# Mutations at the interface of a nanobody with ribosome-binding factor A

The target was bacterial ribosome-binding factor A: MLDYKRTDRIGALMQREISDILQRQIKDPRVGFCTVTHVEVSNDLRHAKVRVSIMGDENQRQNSMAGLKNAAGFIRREIGQRLSLRYTPEIRFIRDKSVDYILTVDKLLKEIETEYGKGARVKKLY

The starting nanobody, numbered sequentially along its chain, was: QVQLVESGGGLVQAGGSLRLSCAASGSISSRWNGGWYRQAPGKERELVAAINSNGYTGYADSVKGRFTISRDNAKNTVYLQMNSLKPEDTAVYYCNFQEGGNVFIINNPDAYWGKGTPVTVSS

No binding was measured; all structures and outcomes described here were computational predictions.

## CDR2 and the target's F33

The first candidate, containing G58A, was predicted to bind the target more tightly than the starting design. Glycine at this CDR2 position had only grazed the target's F33 and M55, whereas alanine packed against both, and the binder's I106 also gained contact with F33. The added methyl group probably filled a small space beside these hydrophobic strand residues. G58A was carried forward in the running best.

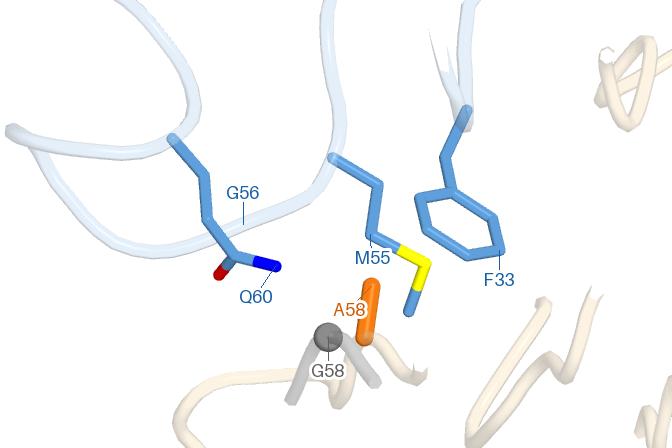
G58A beside the target's F33, M55, G56 and Q60, with the old side chain in gray, the new one in orange and target residues in blue. These views use one predicted model apiece and draw its polar contacts as dashes; some don't hold up in repeat predictions, and the text doesn't count them.

With N52V present, the binder's predicted hold on the target loosened greatly. N52, also in CDR2, had rested against the target's F33. Valine is more hydrophobic but branches close to the backbone, which may have fitted poorly, although the variant gave no reliable pose in which to check this.

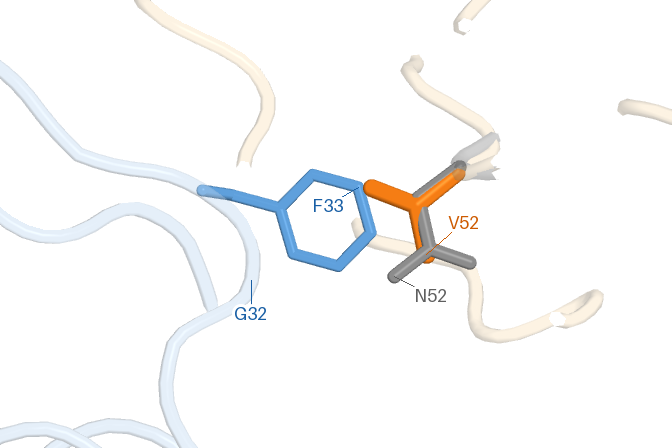
N52V near the target's G32 and F33, with the variant laid onto the earlier design's pose.

Between the running best and the A50Y variant, the better predicted binder was the running best, by a wide margin. The small A50 of CDR2 had packed against the target's F33, and with tyrosine there the complex could not be modelled with confidence. A lack of room for the ring was a plausible cause.

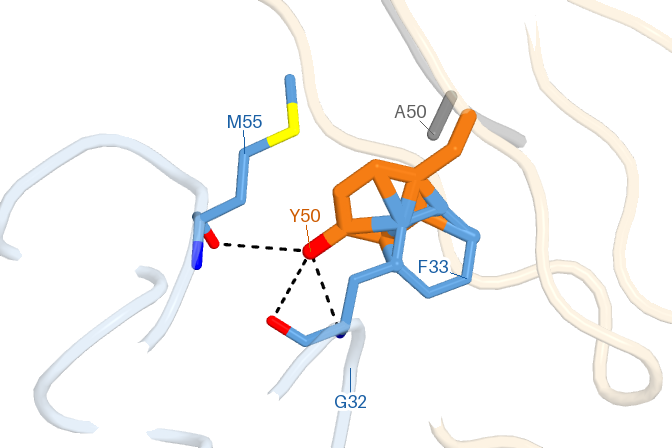
A50Y with the target's G32, F33 and M55.

## CDR3 along the target's Q23 helix

The prediction for A111G was essentially unaltered binding. This CDR3 residue exchanged a glancing contact with the target's K123 for one with Q23. The binder's Q98, N107 and D110 gained contacts with the target's Q23 or T35, while its I106 and N108 lost contacts with the same pair. These changes may have offset one another, and the mutation was not kept.

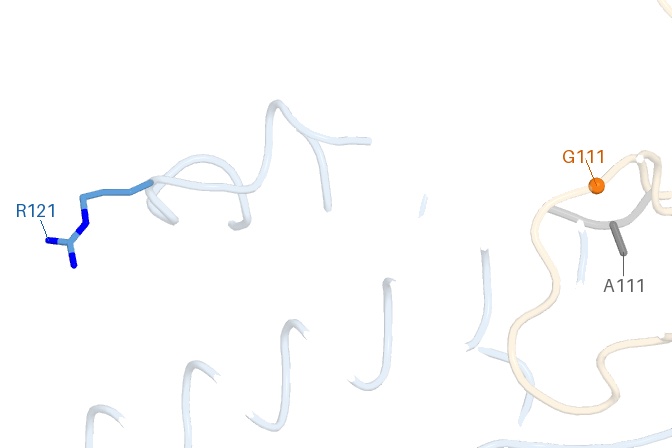
A111G with the target's R121.

In the case of I105V, predicted binding suffered. Both side chains packed from CDR3 against L22 and Q23 of the target helix, but valine, one carbon smaller, presumably covered them less fully. A backbone hydrogen bond gained between the binder's L47 and the target's Y101 did not compensate, and isoleucine stayed.

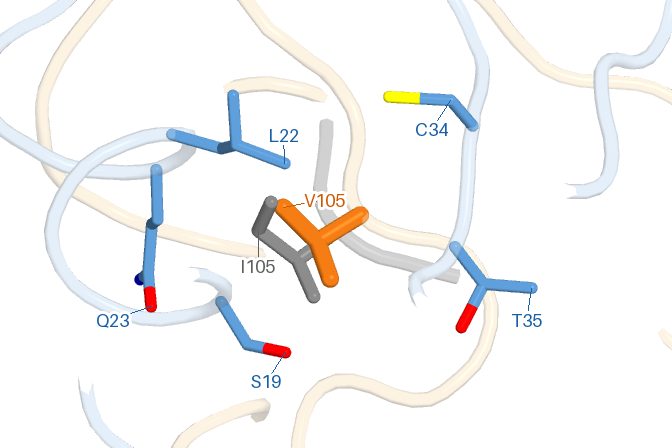
I105V among the target's S19, L22, Q23, C34 and T35.

## The CDR2 flank of F33

Once I51L was made, the modelled interaction remained about as strong as in the running best. Either residue at this CDR2 position only brushed the target's F33, which may explain the tolerance. The framework's Y37 and E44 gained contacts with the target's V105 and T104, respectively, while the binder's G101 lost its backbone hydrogen bond to the target's Q23. The mutation was not retained.

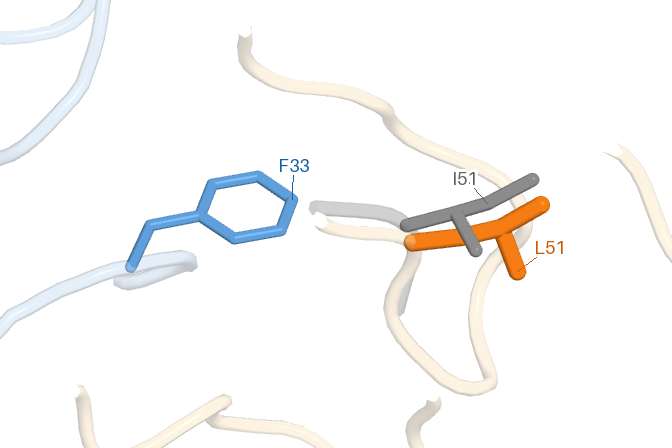
I51L beside the target's F33.

The candidate containing Y56E was predicted to bind more tightly and became the running best. Glutamate packed against the target's F33 as tyrosine had, so this CDR2 position did not need an aromatic ring. A smaller or negatively charged side chain may have suited the site, but the unchanged contacts did not explain the gain.

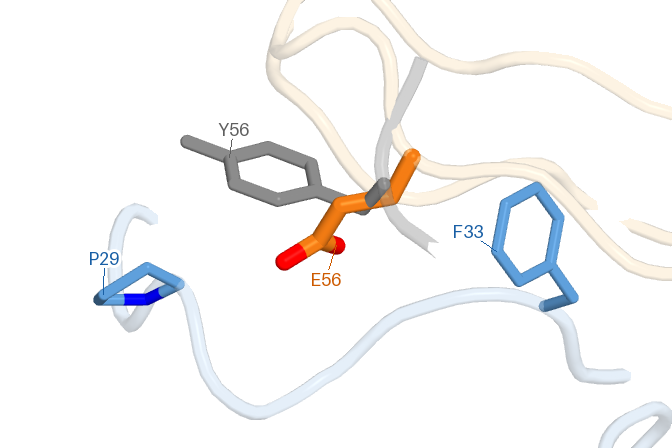
Y56E with the target's P29 and F33.

## Side chains near the target's Q23 and M55

With N108S in place, the binder's computed hold on the target loosened. Serine preserved the hydrogen bond from this CDR3 position to the target's Q23. However, the binder's I106 lost its packing against the target's F33 and its backbone hydrogen bond to T35, while the binder's R45, N107 and D110 gained contacts. Reaching Q23 with a shorter side chain may have pulled the loop into a poorer arrangement.

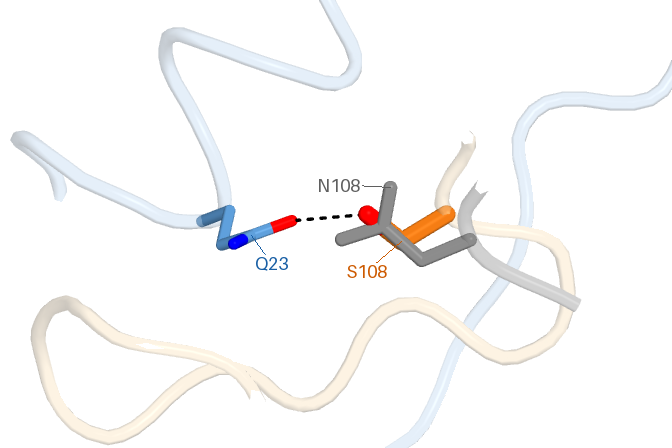
N108S and the target's Q23, with the old binder laid onto the new pose.

Of the running best and the A58N variant, the running best was predicted to be by far the better binder. Asparagine still lay against the target's F33 and M55, but the pose shifted. The binder's T57 lost its backbone hydrogen bond to the target's Q60, and CDR3 rearranged its bonds around the target's Q23, R24 and V31. Since alanine had also surpassed glycine, the site appeared to suit a methyl group but not a larger, polar amide.

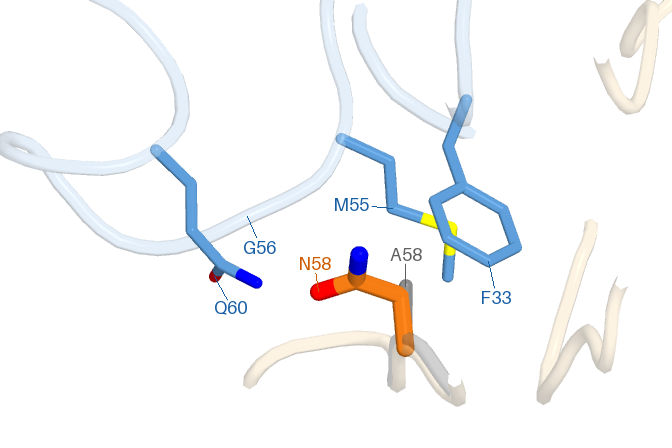
A58N among the target's F33, M55, G56 and Q60, with the old binder laid onto the new pose.

The prediction for E99R was impaired binding. This CDR3 position kept its backbone hydrogen bond to the target's Q23, but the binder's I106 lost its bond to the target's T35. Replacing a negative charge with a positive one may have been unfavorable near a stretch of the target that carries R24 and K27.

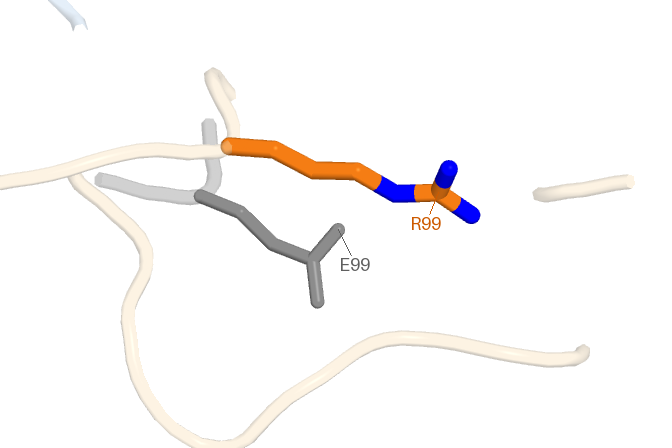
E99R, with no target residue close enough to be drawn.

As for E99K, predicted binding also suffered. The backbone bond to the target's Q23 persisted, but the binder's N102 and I106 lost hydrogen bonds to the target's V31 and T35, respectively. The binder's R31 also came close to the like-charged K27 of the target. Together, the two basic mutations suggested that added positive charge was poorly tolerated here.

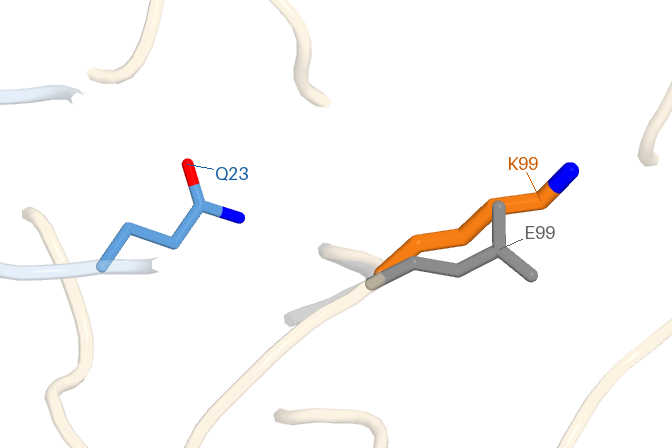
E99K and the target's Q23, with the old binder laid onto the new pose.

Once N108H was made, the modelled interaction was severely undermined. Histidine both hydrogen-bonded to the target's Q23 and packed against it, and the binder's N107 gained a bond to the target's T35. Yet the bonds from the binder's N102 and I106 to the target's V31 and T35 were lost. With a smaller and a larger residue both faring worse, asparagine seemed best sized to reach Q23 without disturbing the loop. The running best still carried only G58A and Y56E.

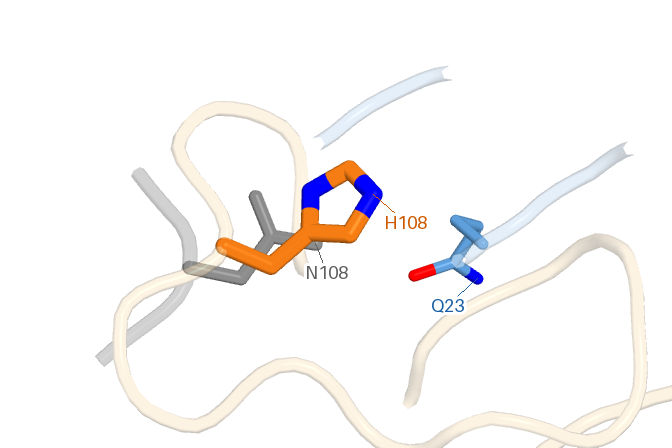
N108H and the target's Q23, with the old binder laid onto the new pose.

## Both loops, from the target's Q23 to F33

The candidate containing both T57F and G101H was predicted to bind more tightly, and both mutations were carried forward. In CDR2, phenylalanine kept the backbone hydrogen bond that threonine had made to the target's Q60. In CDR3, glycine's backbone bond to the target's Q23 gave way to a histidine that bonded to the backbone of R24 and packed against Q25 and K27. The binder's I106 lost its bond to the target's T35. This candidate alone could not apportion the gain between the mutations.

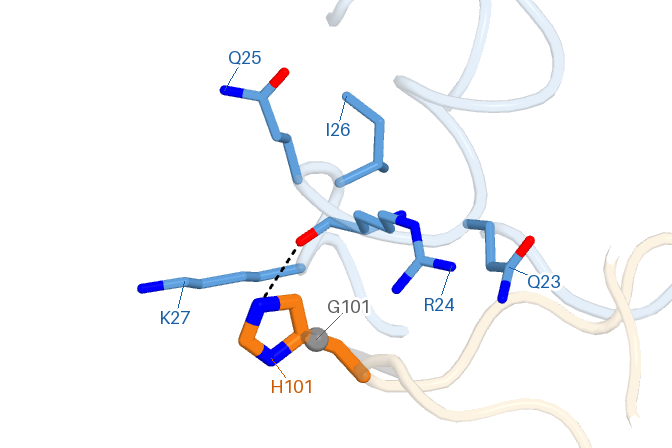
G101H alongside the target's Q23, R24, Q25, I26 and K27.

With E56D present, the binder's predicted hold stayed about the same. Aspartate packed against the target's F33 just as glutamate had, suggesting that the length of the acidic side chain mattered little. E56 was retained.

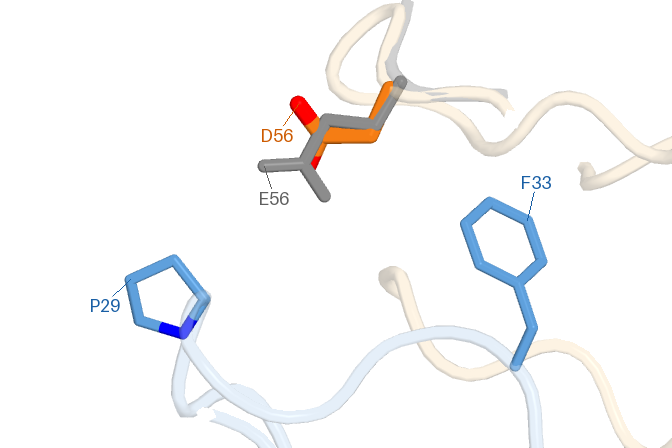
E56D with the target's P29 and F33.

Between the running best and the H101G variant, the better predicted binder was the running best. Restoring glycine recovered the backbone bond to the target's Q23 but gave up the bond to R24 and the packing against Q25 and K27. Because F57 remained, this reversion isolated a contribution from histidine, probably through the extra target surface it engaged.

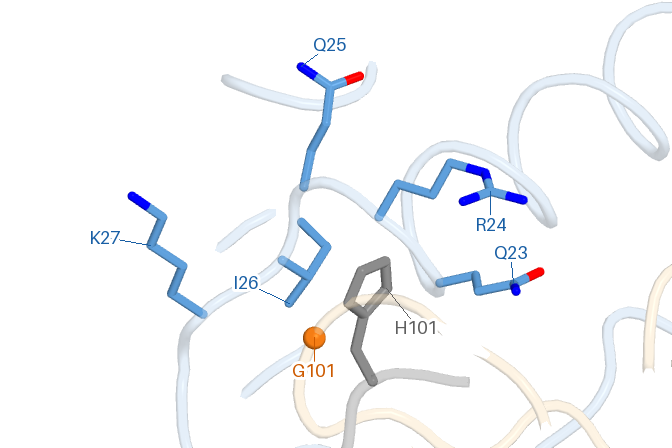
H101G alongside the target's Q23, R24, Q25, I26 and K27.

The prediction for E99N together with F104W was greatly impaired binding. N99 kept the backbone bond to the target's Q23, and W104, also in CDR3, kept the backbone bonds to the target's G32 and C34 and the packing against F33. Elsewhere, the binder's H101 and N107 lost their packing against the target's Q25 and L103, respectively. The larger ring may have strained the loop, but neither mutation was tested alone, so neither could be blamed.

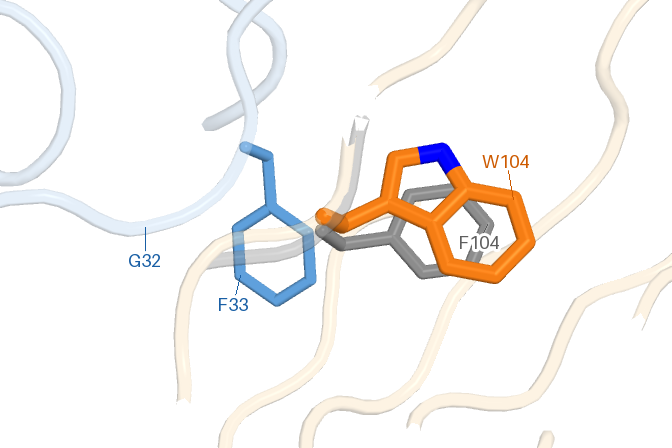
F104W with the target's G32 and F33.

In the case of F57T, predicted binding was largely unaffected. The hydrogen bond to the target's Q60 came from the backbone and survived the reversion, while the binder's H101 gained a backbone bond to the target's Q23. The earlier joint gain therefore appeared to come mainly from G101H, although F57 stayed in the running best.

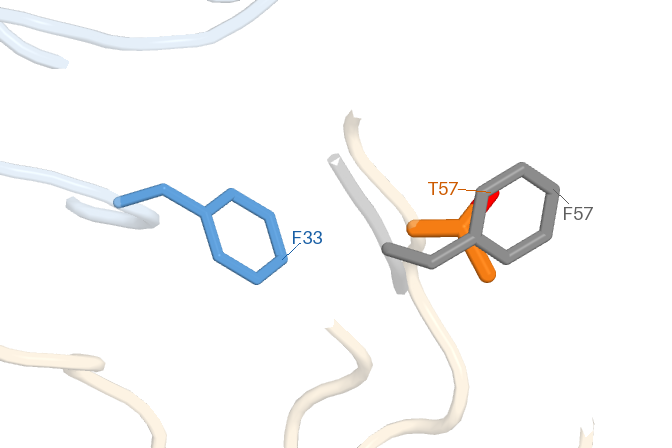
F57T near the target's F33.

Once E99T was made, the modelled interaction was roughly preserved. Threonine kept the backbone bond to the target's Q23, the binder's H101 gained one to the same residue, and its N107 lost contact with the target's L103. A negative charge thus seemed dispensable at position 99, even though long, basic side chains had been detrimental. The mutation was not adopted.

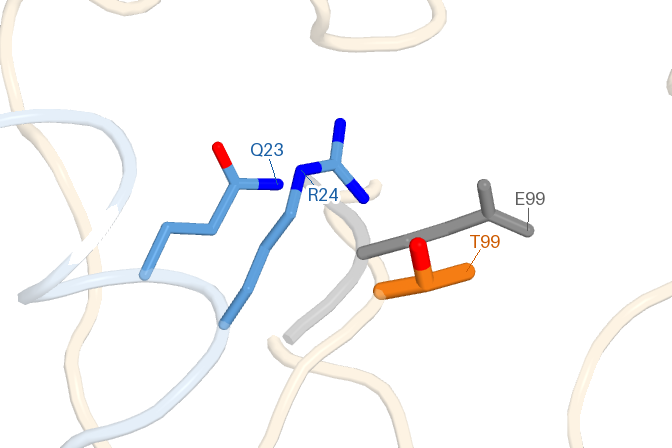
E99T with the target's Q23 and R24.

## The interface as a whole

The best design overall carried Y56E, T57F, G58A and G101H. It had a confidently modelled interface and was predicted to bind far better than the starting nanobody.

Its sequence was: QVQLVESGGGLVQAGGSLRLSCAASGSISSRWNGGWYRQAPGKERELVAAINSNGEFAYADSVKGRFTISRDNAKNTVYLQMNSLKPEDTAVYYCNFQEGHNVFIINNPDAYWGKGTPVTVSS

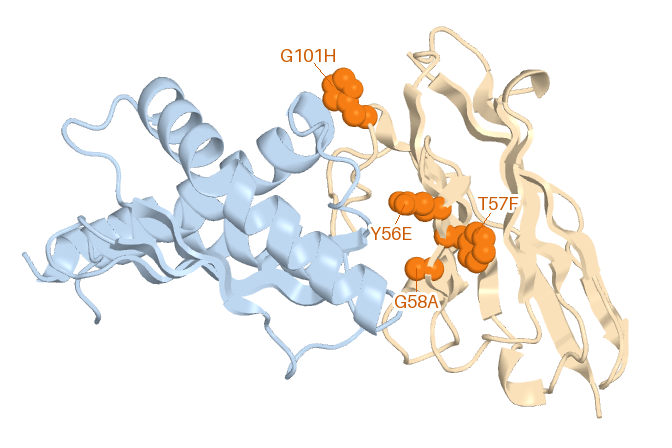
The final complex, with the target in pale blue, the binder in pale orange and the side chains that differ from the start as orange spheres.

The predictions favored a binder that surrounded the target's F33 while laying CDR3 along the adjoining strand and helix. The binder's F104 and I106 packed against F33 and paired with the target backbone at G32 and C34, and its V103 covered the target's L22, I26 and V31. In CDR2, the preferred residues were alanine at 50 and 58, asparagine at 52 and an acidic residue at 56. In CDR3, they were histidine at 101 to reach the target's R24, Q25 and K27, isoleucine at 105 against L22 and Q23, and asparagine at 108 to bond with Q23. Binder positions 51, 57 and 111, which made only glancing or backbone contacts, tolerated the alternatives tried.

The predictions disfavored larger side chains at 50 or 58, valine at 52 or 105, serine or histidine at 108, basic residues at 99, and the pairing of E99N with F104W. Several of these mutations preserved their own contacts while others nearby were lost, so the favored side chains appeared to be those that fitted the target without displacing the rest of the interface.